# Side-chain replacements in a minibinder against an Acinetobacter synthase

The target is a probable 2-(5''-triphosphoribosyl)-3'-dephosphocoenzyme-A synthase from Acinetobacter. Its site is a helical surface that combines nonpolar side chains with polar and charged ones.

Target sequence: MNAILHKTPAFTRAEQIANLAVQALIDEVNLTPKPALVDRRGSGAHHDLTLQLMEQSANSLYPMFKAMAEAAQAHGHVSQALREEIGQLGRDGEQHMLKITNGVNTHRGAIWSMGLMVTAAALELSQQHAHDVEHLCQIAAQIACLTDRFVPAQAVLSHGQKIQKKFGIQGAKHQAQQAFPVLTTYGLTELHRSRAHHIEENKARINALLAMMAHLDDTCVIHRAGLDGLSCVQTGALNILALGGCSSQQGYRALLDYEQALMMIRASAGGAADLLASLLFLDQVEQINWNETQGLQAWKY

Starting binder sequence: MKRREIVIAVFFLALKFQRELLDNLNDKVFKKQKKKYMKEVKKLTDDPEILKYAEKIFDRRVERAKEVKKKRKKKR

The two are predicted to dock like this:
């Protein structure tokens, strides 16, 4: 009688998607060097964020992402009911995250954007629809355009709402409702361009971040450093790319000098960082062959 | 001016400085324009961190302009 062979249980589709979302958040915060953002070198322009805290926060969101994927599978299509369930799961996930981080807002913007991406991916994979980056952004937009009747009333405007009122600049909600044009037109395009030129993956991802920083009206930047700070962030990112990006000697030197300026003005491109995490997630979803056992086995612990 | 506004001004001065150096690839221009731009920064602030930063980024712009000049000389 042969030894008892015990096969390891495979992850469900929802668990696979949730693992990808958490891994994308972990990969984003570990991507180095990111100018004035949290990375493996330190806290950037922040004093209340660390790499360790960000990783703990990302891991705390796994149950929320799994539940969002399961809700998408159960509903089977974009609907008001799905939007409202995702909204409640997101609010619950934010409360859990805040408990883990002792009240530090580590991923509030990422809960919004990545939650939409997880829901879109789970929905379209369950329907055997397309799962390319651009298609998933369109599905995420359809979800984002539906109202959530259960959002608690707010007496105080959010930072993004205050910026819209004062300057007429649209925030992360509008970006999502427009199907993430900065992510697709600039971030994804630069990621593909860098890869086609055989740029090492870490540096290709930094170039994609710079491309999004160059073109995003990042409300995190405006809140911290004003409209002049936003102009500095955007122009500096364009300059680095013009010098050959992170992989060139001159581009790398320019990135370090740019980071020093951003730290001195306390600018942080948190909005662009959230888009990068979403791009990394969607890129993985697009590249996986979901019908092959080898792709599924890559998710096993 | 607020410290943030001074730093942003220095950042954009460095961009203008680079364009002027690249428009006239001459060692006397590099030296003259660096002195001019450092004087402009000193009118804005006496903060030693900002002054050290400005000196560093202007020196990098001169270094780049010298590299461009050297490449053009080799093509002749």
């Amino acid at each position: 009688m042969n030894a008892i062979l015990h096969k390891t249980p495979a992850f469900t589709r929802a668990e696979q998607i949730a693992n990808l979302a958490v891994q994308a958040l972990i990969d984003e915060v570990n991507l180095t060097p990111k100018p004035a953002l949290v990375d493996r070198r330190g806290s950037g322009a922040h004093h209340d964020l660390t790499l360790q805290l960000m990783e703990q926060s990302a891991n705390s969101l796994y149950p929320m992402f799994k539940a969002m994927a399961e809700a998408a599978q159960a509903h089977g299509h974009v609907s008001q009911a799905l939007r409202e369930e995702i909204g409640q799961l997101g609010r619950d996930g934010e409360q859990h995250m805040l408990k883990i981080t002792n009240g530090v807002n580590t991923h509030r913007g990422a809960i919004w954007s990545m939650g939409l991406m997880v829901t879109a991916a789970a929905l379209e994979l369950s329907q055997q629809h397309a799962h390319d980056v651009e298609h998933l952004c369109q599905i995420a937009a359809q979800i984002a355009c539906l109202t959530d009747r259960f959002v608690p009333a707010q007496a105080v405007l959010s930072h993004g709402q205050k910026i819209q009122k004062k300057f007429g600049i649209q925030g992360a909600k509008h970006q999502a409702q427009q199907a993430f044009p900065v992510l697709t037109t600039y971030g994804l395009t630069e990621l593909h361009r860098s890869r086609a030129h055989h740029i090492e993956e870490n540096k290709a991802r930094i170039n994609a971040l710079l491309a999004m920083m160059a073109h995003l009206d990042d409300t995190c930047v405006i809140h911290r450093a004003g409209l002049d700070g936003l102009s500095c962030v955007q122009t500096g990112a364009l300059n680095i790319l013009a010098l050959g990006g992170c992989s060139s000697q001159q581009g790398y030197r320019a990135l370090l000098d740019y980071e020093q300026a951003l730290m001195m003005i306390r600018a942080s491109a948190g909005g662009a960082a959230d888009l990068l995490a979403s791009l990394l997630f969607l890129d993985q979803v697009e590249q996986i062959n979901w019908n092959e056992t080898q792709g599924l086995q890559a998710w096993k612990y | 001016m607020k410290r943030r506004e001074i730093v942003i001004a220095v950042f954009f001065l460095a961009l203008k400085f680079q364009r002027e150096l690249l428009d006239n690839l001459n060692d006397k221009v590099f030296k003259k324009q660096k002195k001019k731009y450092m004087k402009e920064v000193k009118k804005l602030t006496d903060d030693p961190e900002i002054l050290k930063y400005a000196e560093k980024i202007f020196d990098r712009r001169v270094e780049r302009a010298k590299e461009v000049k050297k490449k053009r000389k080799k093509k002749r």

The 76-residue binder meets the site through its first and third helices. Below, residues numbered above 200 belong to the target and all others to the binder. Every structure and binding effect described here is computed rather than measured.

## 1. Arg4Lys, Phe11Met and Glu63Asp

When Arg4Lys, Phe11Met and Glu63Asp enter the starting binder, predicted affinity falls sharply. In helix 1, Arg4 hydrogen-bonds to the backbone of target Ala225 and rests against Ala225 and Ile265. Lysine keeps Ile265 but shifts its hydrogen bond to the Arg224 backbone. Phe11 lies over Cys232, Gly236 and Tyr258, whereas methionine meets Cys232 and Ala261. In helix 3, the shorter Asp63 loses the salt bridge to target Arg253. Any of these losses may contribute, and the starting design remains the current lead.

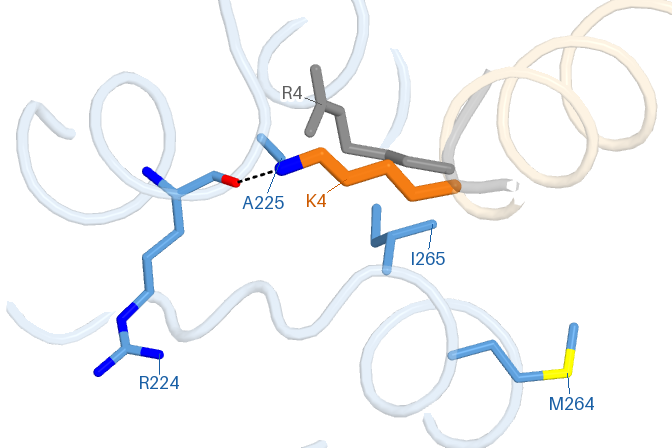
Arg4Lys beside target Arg224, Ala225 and Ile265, with the old side chain gray, the new one orange and target residues blue. Throughout, dashed lines are the polar contacts of just the one model drawn; some don't hold up in repeat predictions, and the text doesn't count them.

## 2. Phe11Ile and Leu15Phe

For Phe11Ile with Leu15Phe, the predicted binding verdict is strongly unfavorable. Phe15 reaches target Thr235 and Asn239, where leucine only grazes Thr235. However, Ile11 trades Gly236 and Tyr258 for Ala261, and binder Phe12 loses Thr235. Glycine leaves room on a helix surface, which a flat ring probably fills better than a branched chain. Neither replacement is kept.

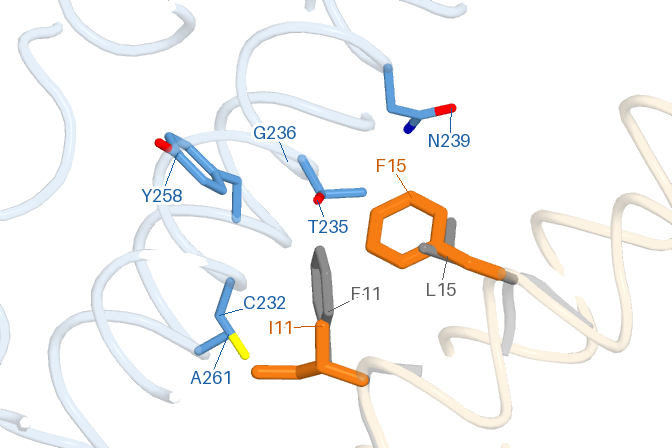
Phe11Ile and Leu15Phe with target Cys232, Thr235, Gly236, Asn239, Tyr258 and Ala261.

## 3. Arg3Pro, Glu49Gln and Arg60Glu

Introducing Arg3Pro, Glu49Gln and Arg60Glu greatly decreases predicted affinity. In the current lead, Arg3 hydrogen-bonds to the backbone of target Met264, Glu49 leans on that residue, and Arg60 pairs with Asp257. The variant cannot be placed reliably, so its contacts are unknown. Glu60 would plausibly repel Asp257, and proline cannot supply arginine's hydrogen bond. The lead is unchanged.

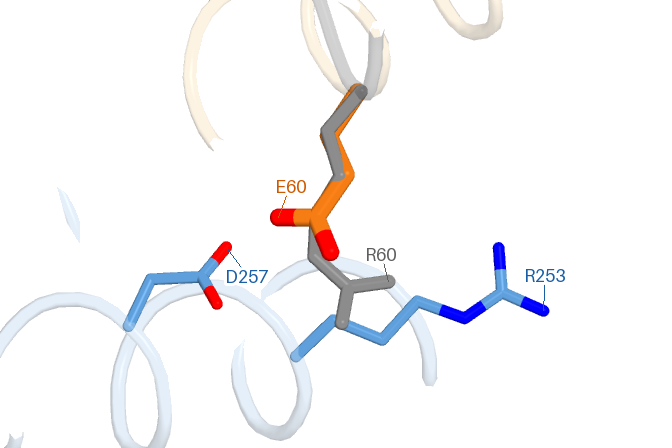
Arg60Glu near target Arg253 and Asp257, with the variant superimposed on the earlier design's pose.

## 4. Tyr53Phe and Arg64Asn

Between the current lead and the variant carrying Tyr53Phe and Arg64Asn, the better predicted binder is the variant, by a wide margin. Phe53 gives up tyrosine's hydrogen bond to the target Asp257 backbone but stays against Gln260, Ala261 and Met264, suggesting that the ring matters more than the hydroxyl. Position 64 leaves Leu243 to contact Gln250 and hydrogen-bond to Arg253, a positive residue that a neutral amide may suit better than another arginine.

Elsewhere, binder Arg4 gains a salt bridge to Asp228 and Arg60 loses its like-charge encounter with Arg253, although Lys56 releases Asp257 and Gln260. The two replacements cannot be credited separately, and both pass into the new lead.

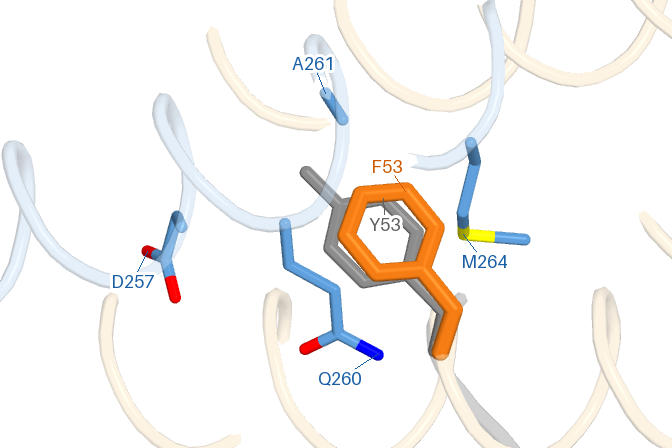
Tyr53Phe with target Asp257, Gln260, Ala261 and Met264.

## 5. Lys56Val, Arg61Lys and Lys71Glu

The predicted effect of Lys56Val, Arg61Lys and Lys71Glu on binding, judged against the current lead, is an improvement. All three lie in helix 3. Position 56 only brushes target Gln260 before and after. Lys61 preserves the salt bridge to Asp257 but drops arginine's contacts with Asn239 and Ala254, while binder Gln18 picks up a hydrogen bond to Asn239.

Lys71 has no stable partner, whereas Glu71 hydrogen-bonds to target Gln250, which binder Val68 now also touches. This added hold on Gln250 may explain the gain. All three replacements are carried forward.

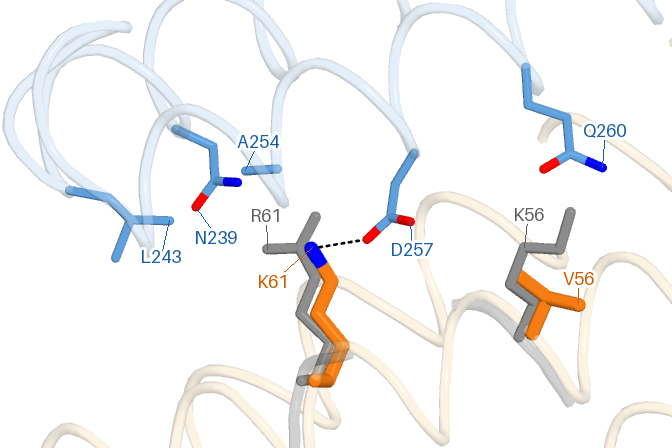
Arg61Lys and Lys56Val with target Asn239, Ala254, Asp257 and Gln260.

## 6. Ile8Gln, Ile50Met and Phe53His

With Ile8Gln, Ile50Met and Phe53His in the binder, predicted affinity drops steeply. In the lead, Ile8 sits against target Asp228, Cys232 and Ile265, Phe53 covers Gln260, Ala261 and Met264, and Ile50 hardly reaches Met264. No dependable bound arrangement emerges for the variant. Making two nonpolar packing residues more polar is a likely cause, and the design is set aside.

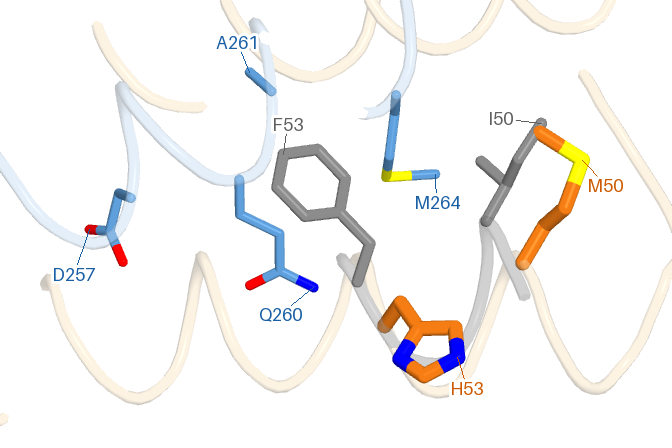
Phe53His and Ile50Met near target Gln260, Ala261 and Met264, with the variant overlaid on the earlier design's pose.

## 7. Ile57Leu and Asn64Pro

For Ile57Leu with Asn64Pro, the computed verdict on binding is unfavorable. Leu57 contacts target Asp257 as isoleucine does. Pro64 loses asparagine's hydrogen bonds to the Gln250 backbone and to Arg253, and may also distort helix 3. Nearby, binder Arg60 loses packing against Leu256 and Asp257, and Lys61 loses its salt bridge. A few new contacts appear, but the current lead stands.

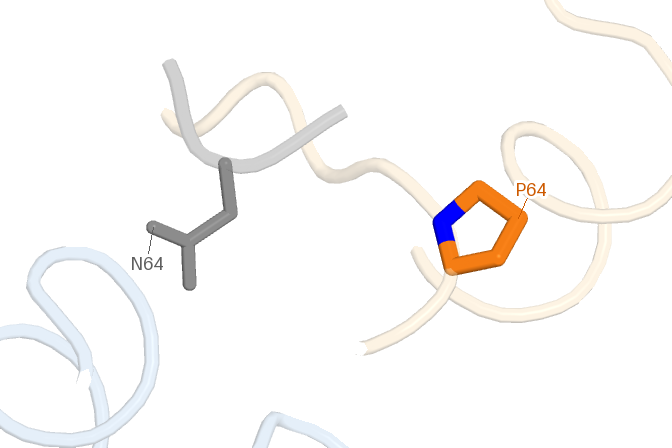
Asn64Pro, with the old binder laid onto the new pose and no target residue near enough to draw.

## 8. Ile8Val and Glu67Asp

Introducing Ile8Val and Glu67Asp leaves predicted affinity about the same. Valine retains the contacts with target Asp228, Cys232 and Ile265, so a slightly smaller nonpolar side chain appears sufficient. Asp67 forms a salt bridge with Arg253, which glutamate only skims, yet the pair brings no evident net benefit. Neither replacement is adopted.

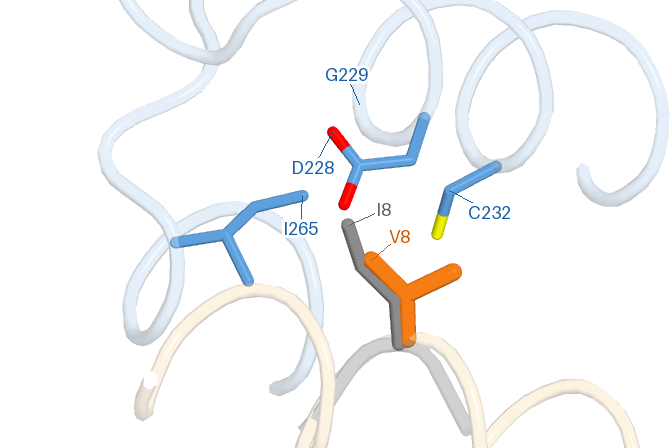
Ile8Val with target Asp228, Gly229, Cys232 and Ile265.

## 9. Arg4Leu, Phe53Asn and Glu63Asp

Of the current lead and the variant with Arg4Leu, Phe53Asn and Glu63Asp, the lead is predicted to bind far better. The variant's placement is uncertain, so any explanation rests on the lead's contacts. Leucine cannot reproduce Arg4's polar bonds to target Ala225 and Asp228, asparagine lacks the ring that covers Ala261 and Met264, and Asp63 may fall short of Arg253. None is kept.

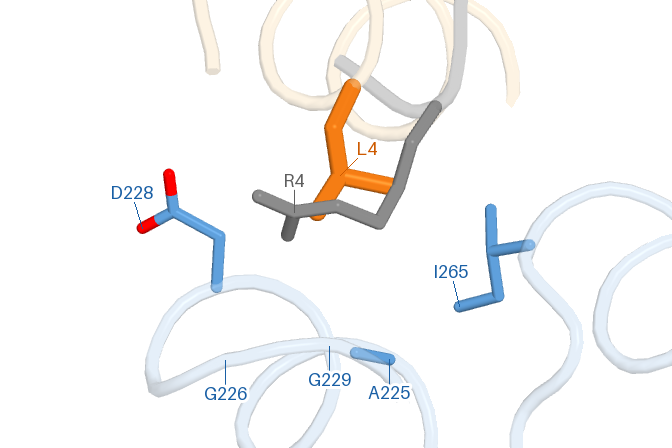
Arg4Leu with target Ala225, Asp228 and Ile265.

## 10. Ile8Asn, Gln18Ser and Glu63Gln

Relative to the current lead, the effect of Ile8Asn, Gln18Ser and Glu63Gln is a large reduction in predicted binding. The variant has no trustworthy modelled position on the target. Asn8 would bring a polar amide to Cys232 and Ile265, Ser18 may be too short to bond with Asn239, and Gln63 lacks the charge that pairs with Arg253. The lead stays in place.

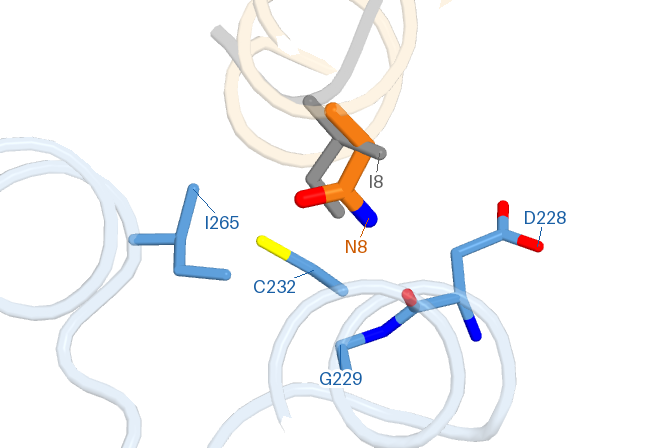
Ile8Asn with target Asp228, Gly229, Cys232 and Ile265.

## 11. Phe11Tyr and Lys52Ala

When the binder takes on Phe11Tyr and Lys52Ala, predicted affinity holds roughly steady. Tyr11 keeps the ring's contacts with target Cys232, Gly236, Tyr258 and Ala261 and adds Asp257, consistent with this surface favoring a six-membered aromatic ring. Position 52 has no persistent target contact in either form. The current lead is retained.

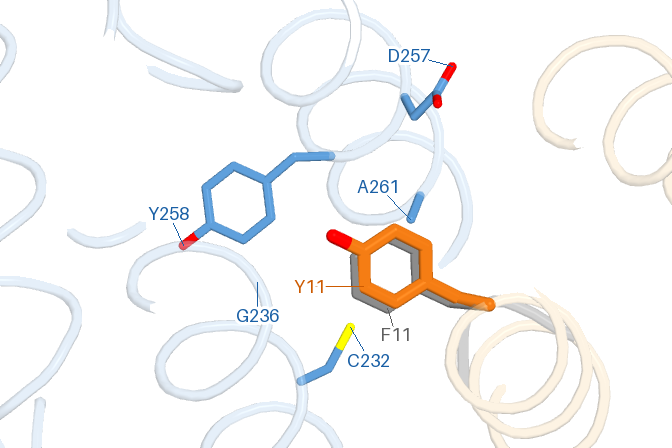
Phe11Tyr with target Cys232, Gly236, Asp257, Tyr258 and Ala261.

## 12. Arg4Tyr and Phe53Trp

For Arg4Tyr with Phe53Trp, the modelled binding verdict is unfavorable. Tyr4 keeps only target Ile265, losing Ala225 and the Asp228 salt bridge. Trp53 maintains phenylalanine's packing and adds a hydrogen bond to Gln260, while binder Arg60 loses Leu256. The cost could come from the losses at position 4 or from tryptophan's bulk, and neither replacement is carried forward.

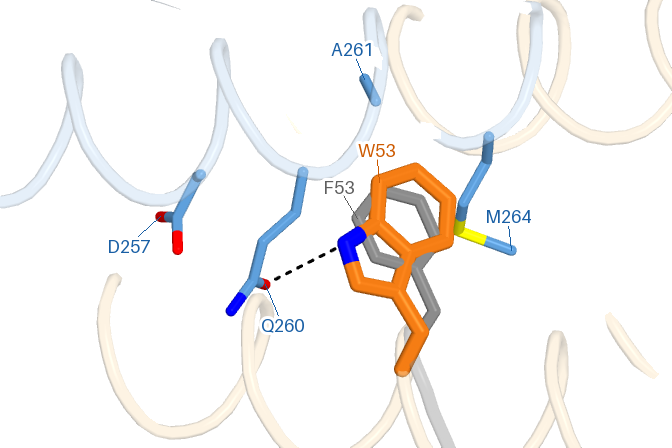
Phe53Trp with target Asp257, Gln260, Ala261 and Met264.

## 13. Arg4Gln, Glu49Arg and Arg60His

Introducing Arg4Gln, Glu49Arg and Arg60His leaves expected affinity essentially unchanged. Gln4 loses the salt bridge but keeps the hydrogen bond to the target Ala225 backbone and the packing against Ala225 and Ile265. His60 hydrogen-bonds to Asp257 in place of a salt bridge, and Arg49 scarcely meets Met264. Binder Glu67 gains Gln249 as Lys61 and Val68 lose their partners. Hydrogen bonds may partly stand in for charge pairs here. The lead does not change.

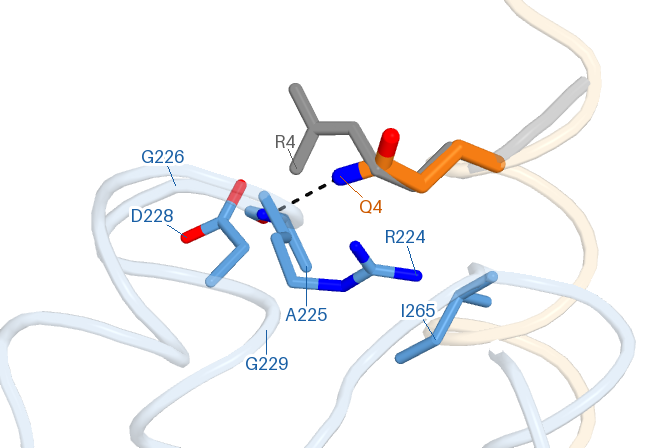
Arg4Gln with target Arg224, Ala225, Asp228 and Ile265.

## 14. Phe11His, Glu49Asp and Val56Ile

Between the current lead and the variant with Phe11His, Glu49Asp and Val56Ile, the lead is by far the better predicted binder. His11 keeps target Cys232 and hydrogen-bonds to Thr235, but leaves Gly236, Tyr258 and Ala261. Asp49 largely withdraws from Met264, position 56 remains marginal, and binder Phe12, Arg60 and Lys61 also lose contacts. The smaller, more polar ring at position 11 is a plausible contributor. These replacements are not kept.

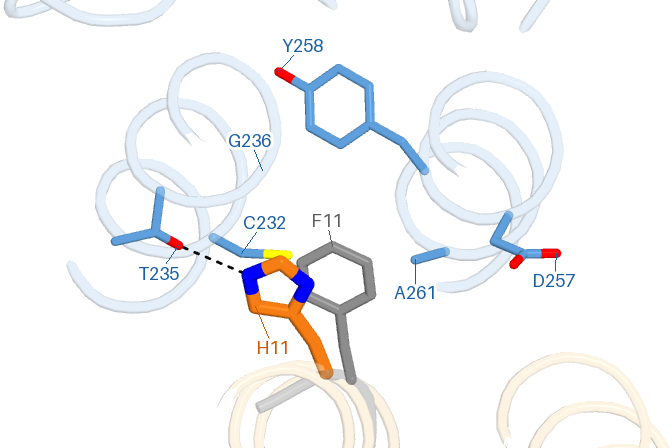
Phe11His with target Cys232, Thr235, Gly236, Tyr258 and Ala261.

## The resulting binder and the site's preferences

Design 5 is the best overall and is predicted to bind far better than the start, with a confidently modelled interface. It carries Tyr53Phe, Lys56Val, Arg61Lys, Arg64Asn and Lys71Glu.

Final binder sequence: MKRREIVIAVFFLALKFQRELLDNLNDKVFKKQKKKYMKEVKKLTDDPEILKFAEVIFDRKVENAKEVKKERKKKR

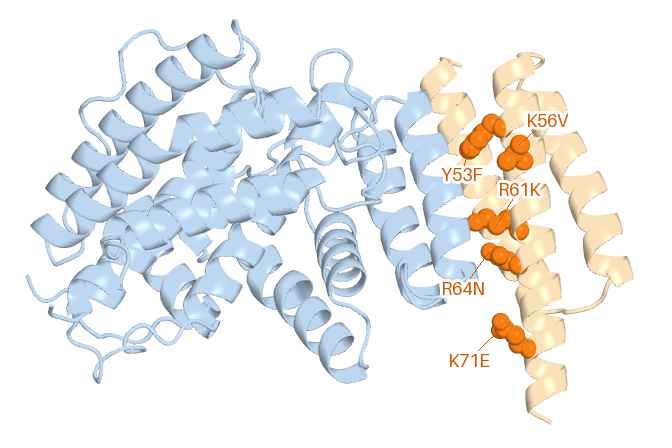
The final complex, with the target pale blue, the binder pale orange and side chains that differ from the start as orange spheres.

Because every design combines replacements, preferences at single positions are inferences. The predictions favor a nonpolar center on the binder: isoleucine or valine at 8 against target Cys232 and Ile265, phenylalanine or tyrosine at 11 over Gly236, and phenylalanine at 53 against Ala261 and Met264.

Around this center, they favor arginine or glutamine at 4 for the Ala225 backbone, and positive or hydrogen-bonding side chains at 60 and 61 for Asp257. Binder Glu63, Asn64 and Glu71 supply partners for target Arg253 and Gln250.

Predicted binding is weaker in designs with polar amides at 8, aliphatic residues or histidine at 11, histidine or asparagine at 53, glutamate at 60, a shortened or neutralized side chain at 63, or proline in either contacting helix.